Design review of a nanobody against an Actinomyces tetratricopeptide repeat protein

Target sequence (possibly one domain of the protein): NLLGTNHPLTLTTQDNLASAYQATGRLDEAIPLFEQTLADRTRTLGPNHPQTLLSSNNLAGAYWHAGRLDEAIPMFEQTLKDFENLLGTNHPLTLTTQDNLAIAYRTAGRLDEAIPLFEQTLEDFENLFGPNHTDTLTTQANLANAYRAAGRIEDAEKLFERPSGTEEDEQNGTKDDSDQETSH

Starting nanobody sequence: QVQLQESGGGSVQAGGSLTLSCAASGYTSSLIAMGWFRQAPGKENEGVAAIDLLDGDTTYADSVKGRFTISRDNAKDTVYLRMNSLKPEDTAIYYCASAILPRLGGDNNVYWGQGTQVTVSS

Computed backbone of the complex, before any changes:
Amino acid sequence: NLLGTNHPLTLTTQDNLASAYQATGRLDEAIPLFEQTLADRTRTLGPNHPQTLLSSNNLAGAYWHAGRLDEAIPMFEQTLKDFENLLGTNHPLTLTTQDNLAIAYRTAGRLDEAIPLFEQTLEDFENLFGPNHTDTLTTQANLANAYRAAGRIEDAEKLFERPSGTEEDEQNGTKDDSDQETSH
Amino acid sequence: QVQLQESGGGSVQAGGSLTLSCAASGYTSSLIAMGWFRQAPGKENEGVAAIDLLDGDTTYADSVKGRFTISRDNAKDTVYLRMNSLKPEDTAIYYCASAILPRLGGDNNVYWGQGTQVTVSS
């Protein structure tokens, strides 16, 4: 039972379906649903409404998953600007979008743009939530991957070193202030 | 990952009231909206009510307007569904759902609770 094509509750359900398609690799089904949701929210809620910006992020993410970086990157750039205007530069939603843009730059091999953006995002999450918060650790891992892609292995390793090395005589690559994340 | 904990379900006679609550925990910095869906036996999942966590706008299904109210605790990531004038057709499993702004490479942008049963008897 649909509540109507453009009802806000229907649009939330549509995002659920599109996200499920994306998670299973069915991008041909996911992208049209994300496009429709963005268009409908833009019309009903306006281009600057938080739910409209969520739809922009989701569609850009779907383009990124599909390897359509020429579409994803400009959309993330605009979405970041819009979140900055709406919520400010230090809001967690703005910082999450900023990290997504940096990930898209990294995927495109644009490391000169990705790395400074990850560095700023990491600093801002550290200031906001501290060094052990999930958001901070996620951006830290993303930055490390960007450093590695740029051949800056020492810089990547330094992200995980403890600030003081005098507490123990440990000198291998496992001395971190947090658990190393293993990708799945 | 966001974890959603529902409470407040139960049995009530027609005309009665119940209030459901849903507390979000974990990775809540990216929450955009929260809401309630329900699934009656043999029926499809139906949106009931939603609230935007940034501007407070609320949305209701036509079948519950005037009887149900969604609200939030300004100090916490918790939403409530106050259900008044309950009818037997409101009998369903009620699910809390949340929408977050996802990080690329992350798992999900929508999270669901496990559901809480509401039974309205004649």

The site was a largely helical surface running from target P8 to T139. The binder's CDR3 lay across its middle, with L101 against target L54, F83 and L93. CDR1 reached target F129 and D135, and CDR2 met target P8, P50 and Q51. Numbering is sequential along each chain rather than by an antibody scheme. All structures and outcomes here were computed, and none was measured.

The first candidate was T59→M/R103→Q. In CDR2, T59 had rested on target P8. In CDR3, R103 had formed salt bridges with target D99 and D135 and a hydrogen bond with T139. Against the starting design, the pair was predicted to lose on binding. The binder settled differently, with M59 against target H7 and L9 and Q103 only grazing its neighbours. Losing the positive charge between two acids was a plausible cause, though the changes were not separated.

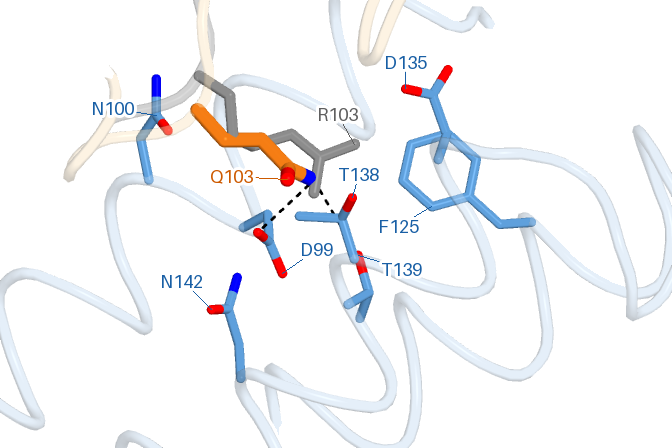
R103→Q near target D99, D135, T138 and T139, with the old side chain gray, the new one orange and target residues blue. In every panel, a dashed line is a polar contact in that particular model; the discussion ignores those that don't recur across predictions.

R103→T/L104→T changed the same arginine and the adjacent leucine, which had sat against target W64, F76, N100 and I103. The computed verdict was greatly reduced binding. The complex could not be modelled reliably, so the new contacts were unknown. Threonine presumably lacked the reach for either the acids or the hydrophobic patch.

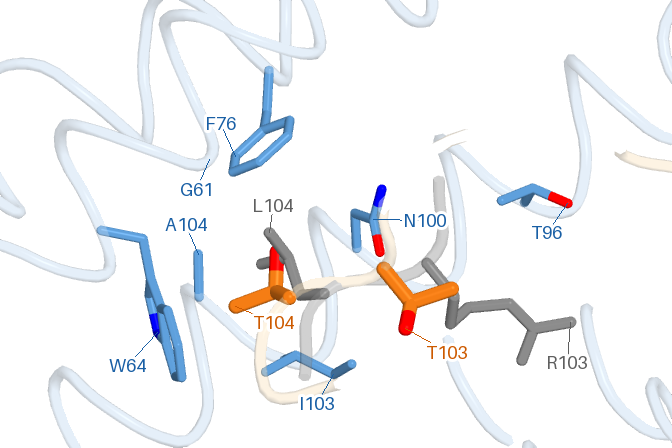
R103→T/L104→T with target W64, F76, T96, N100 and I103.

A33→L enlarged a CDR1 residue that had only brushed target Q51. With this change, binding would probably be improved, and it became the baseline. Leucine made firmer contact with Q51, apparently filling space that alanine had left open.

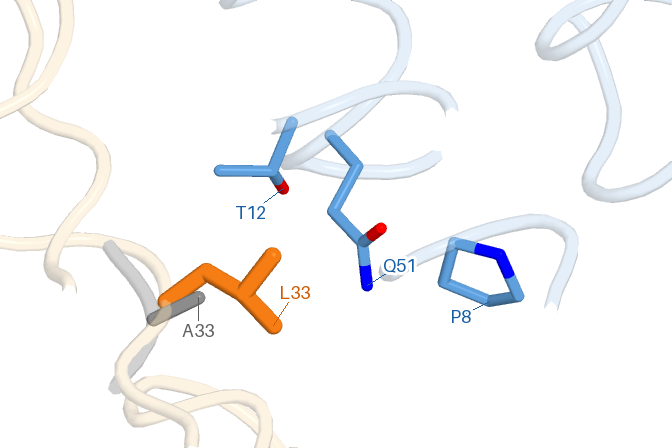
A33→L with target P8, T12 and Q51.

L33→G/T59→S trimmed the side chains touching target Q51 and P8, respectively. The variant was predicted to reduce affinity. Neither new residue held a lasting contact, and the binder moved, losing CDR3 contacts with target S19, N57 and F83. The two side chains may together have steadied its position.

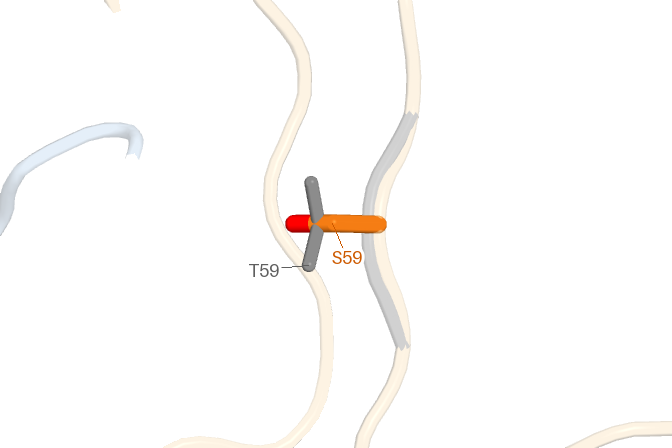
T59→S, with the old binder laid onto the new pose and no target residue close enough to draw.

A99→L/N109→F changed two CDR3 residues. A99 had grazed target L54, while N109 had hydrogen-bonded to target S19 and N58. Predicted affinity improved, and both changes joined the baseline. L99 lay against target D15 and L54, and F109 against target S19, F34 and N58. Added buried surface probably outweighed the lost hydrogen bonds, although neither change could be credited alone.

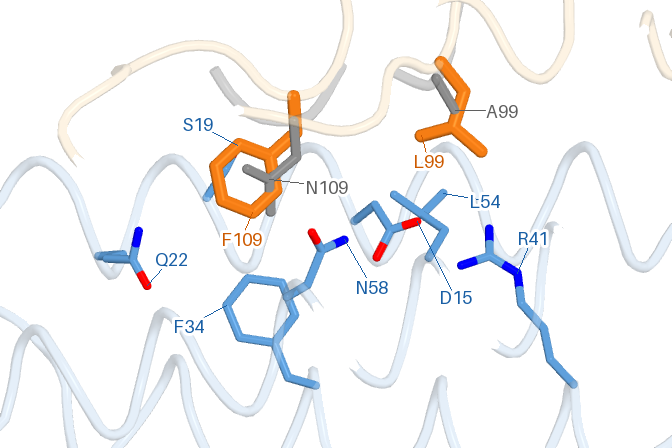
A99→L/N109→F with target D15, S19, F34, L54 and N58.

L54→I reshaped the binder's CDR2 leucine, which touched target P50 and L93. The change seemed to do nothing for predicted binding and was not kept. Isoleucine met the same two residues, suggesting that this patch accepted either branching pattern.

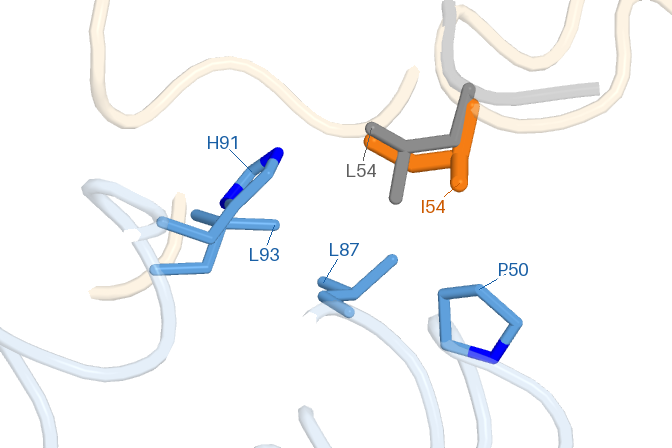
Binder L54→I with target P50, L87, H91 and L93.

D52→N/L104→F came next. In CDR2, D52 had hydrogen-bonded to target Q51, and L104 had occupied the patch of target G61, W64, F76, N100 and I103. Against the baseline, the pair likely lost on binding by a wide margin. N52 gave up the hydrogen bond, and the nearby bond from binder D55 to target H49 also went. F104 kept its contacts except with G61. A weakened CDR2, a poorly fitting ring or both could have been responsible.

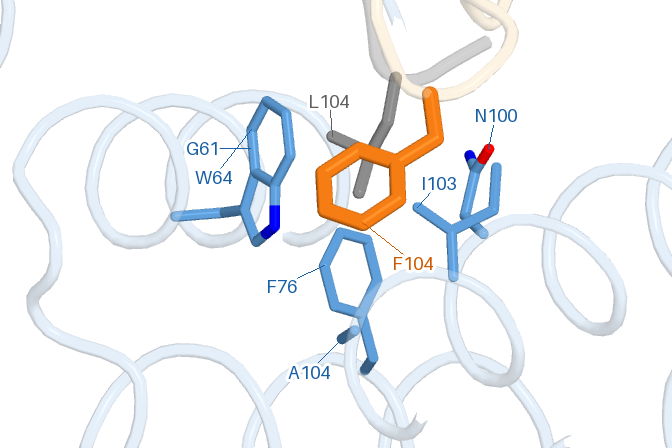
L104→F with target G61, W64, F76, N100 and I103.

L33→I/L104→Q altered two leucines, the first by then resting on target P8 and the second on the W64 patch. The verdict was sharply reduced predicted binding. I33 met target Q51 instead. Q104 kept the backbone hydrogen bond to target N100 and the contact with I103, but left W64 and F76. A polar amide was probably a poor partner for those aromatic rings, though I33 may have contributed.

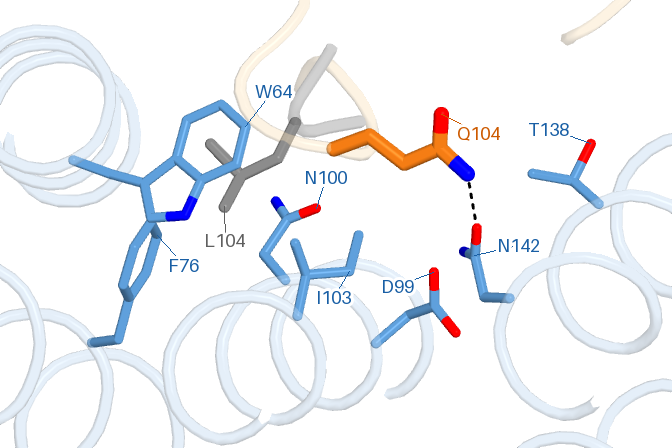
L104→Q with target W64, F76, N100 and I103.

S30→G/V110→F paired a CDR1 serine that skimmed target L93 with a CDR3 valine lying against target T12 and N16. If both changes were made, binding would probably be compromised. The new residues kept the same partners, but hydrogen bonds to target H49 and N57 disappeared elsewhere while other contacts formed. The local contacts did not explain the result.

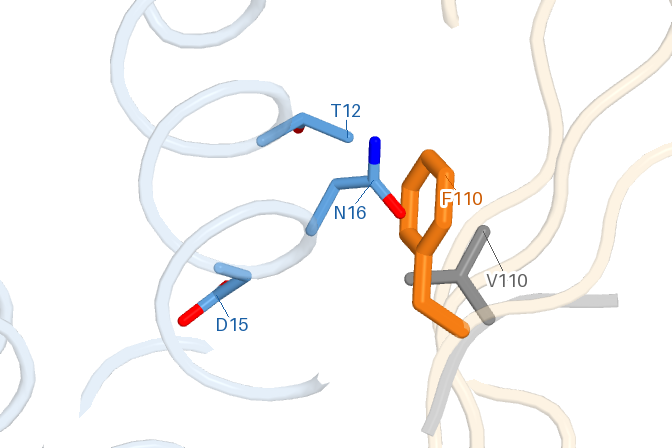
V110→F with target T12, D15 and N16.

R103→T/L104→E replaced the arginine bridging target D99 and D135 and the leucine against target W64 and F76. The pair was modelled as strongly affinity-reducing. Both new residues made only glancing contact, and the salt bridges and the backbone bond from position 104 to target N100 were gone. Removing a positive charge and adding a negative one probably suited neither the acidic pair nor the hydrophobic patch.

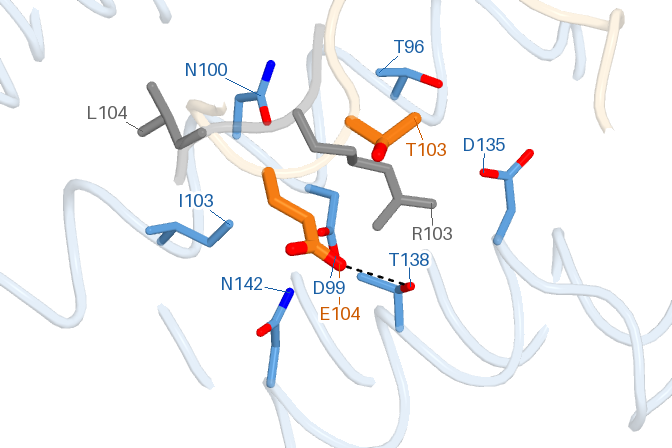
R103→T/L104→E with target D99, N100, I103 and D135.

S30→Y/L99→F put rings in place of the serine near target L93 and the leucine against target D15 and L54. Expected affinity fell. Y30 reached target T96 and hydrogen-bonded to D135, but binder S29 lost its own bond to D135 and its contact with F129. F99 met target T12 in place of the leucine's partners. The new contacts appeared to come at the expense of existing ones.

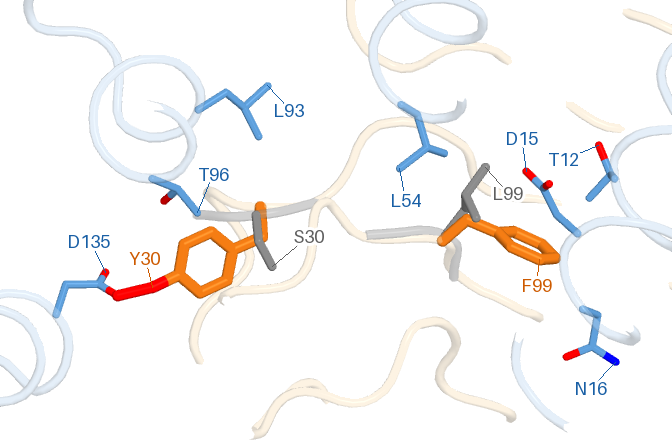
S30→Y/L99→F with target T12, D15, L54, T96 and D135.

I100→Y/L104→Y changed a CDR3 isoleucine that only brushed target L54, along with the leucine in the W64 patch. This seemed to hurt predicted binding badly. Y100 remained marginal, while Y104 kept target W64 and I103 but lost G61 and F76. As with phenylalanine, the ring may have fitted less closely than leucine, although an effect of Y100 could not be excluded.

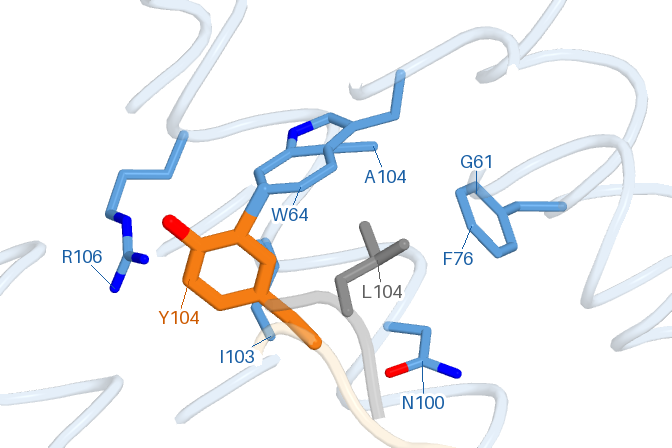
L104→Y with target G61, W64, F76, N100 and I103.

L33→S/F109→Y shortened the leucine on target P8 and added a hydroxyl to the ring against target S19, F34 and N58. The pair likely tied with the baseline on binding and was not adopted. S33 only grazed target Q51, while Y109 kept the ring's contacts and added a hydrogen bond to target Q22. A loss and a gain may have cancelled, or both changes may have mattered little.

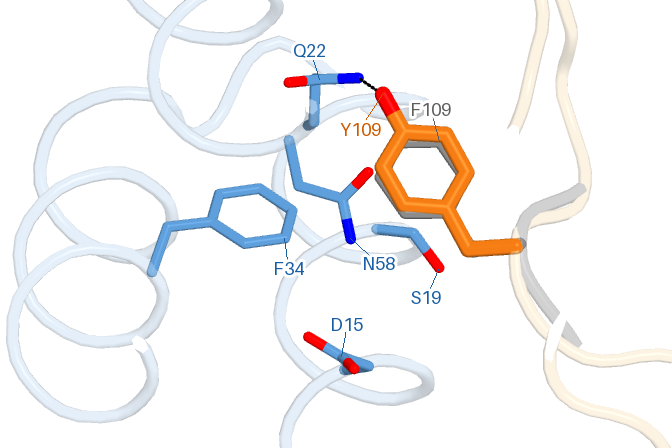
F109→Y with target S19, Q22, F34 and N58.

Y27→Q/G106→D changed a CDR1 tyrosine that lay against target T134 and D135 and hydrogen-bonded to the latter, plus a CDR3 glycine with no lasting target contact. The computed verdict was improved binding, and both changes entered the baseline. Q27 kept the T134 contact and the hydrogen bond, while D106 stayed clear of the target. The contacts did not account for the gain, which could have come from either change.

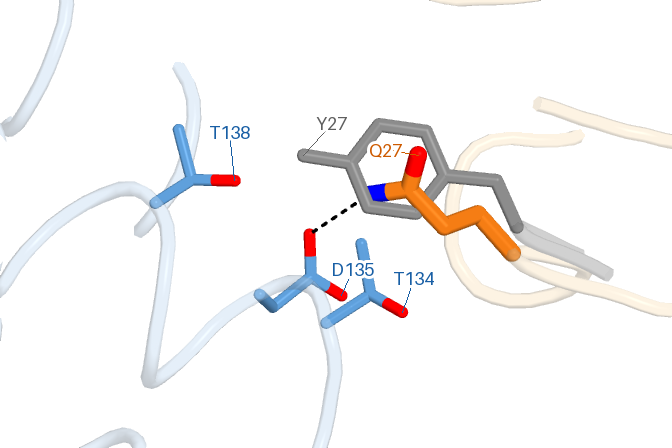
Y27→Q with target T134, D135 and T138.

V110→F, this time alone, enlarged the valine against target T12 and N16. With this change, binding would probably be weakened, and valine stayed. The ring found no new partners, while binder I32 lost target Q51 and binder L33 lost target P8. Together with the earlier pairing, this suggested that bulk here disturbed the fit elsewhere.

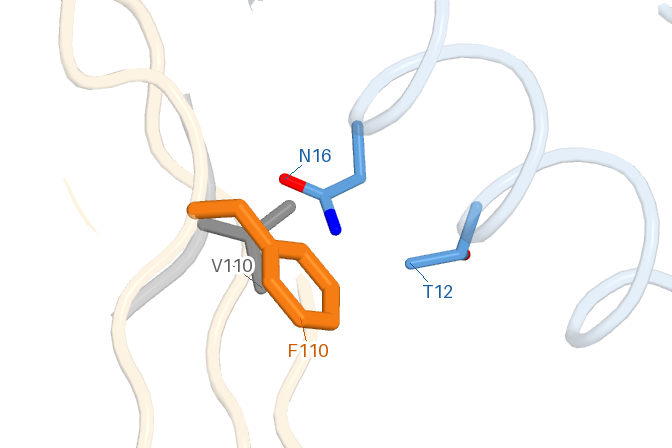
V110→F with target T12 and N16.

The best design carried Y27→Q/A33→L/A99→L/G106→D/N109→F. It was predicted to bind far better than the start, with a confidently modelled interface.

Final nanobody sequence: QVQLQESGGGSVQAGGSLTLSCAASGQTSSLILMGWFRQAPGKENEGVAAIDLLDGDTTYADSVKGRFTISRDNAKDTVYLRMNSLKPEDTAIYYCASLILPRLGDDNFVYWGQGTQVTVSS

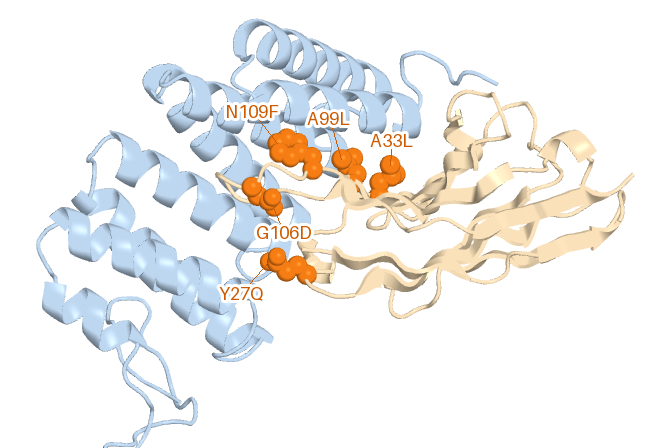
The final complex, with the target pale blue, the binder pale orange and side chains that differ from the start as orange spheres.

For this target, the predictions favored a CDR3 with arginine at 103 between target D99 and D135, and leucine at 104 against target W64, F76 and I103. Every candidate replacing either fared worse, though each carried a second change. Binder L101 and the backbone bonds from P102 to target N57 and N100 completed the core but were never varied.

Around that core, the predictions favored leucine at binder 99 together with an aromatic ring at 109 facing target F34, and a compact valine at 110. Leucine beat alanine at binder 33, although serine was tolerated alongside Y109, and either leucine or isoleucine served at binder 54. The best model also held hydrogen bonds from binder Q27 and S29 to target D135, from binder D52 to target Q51 and from binder D55 to target H49. The predictions argued against removing the charge at 103, placing polar or aromatic side chains at 104, putting phenylalanine at 110, and trimming 33 and 59 together.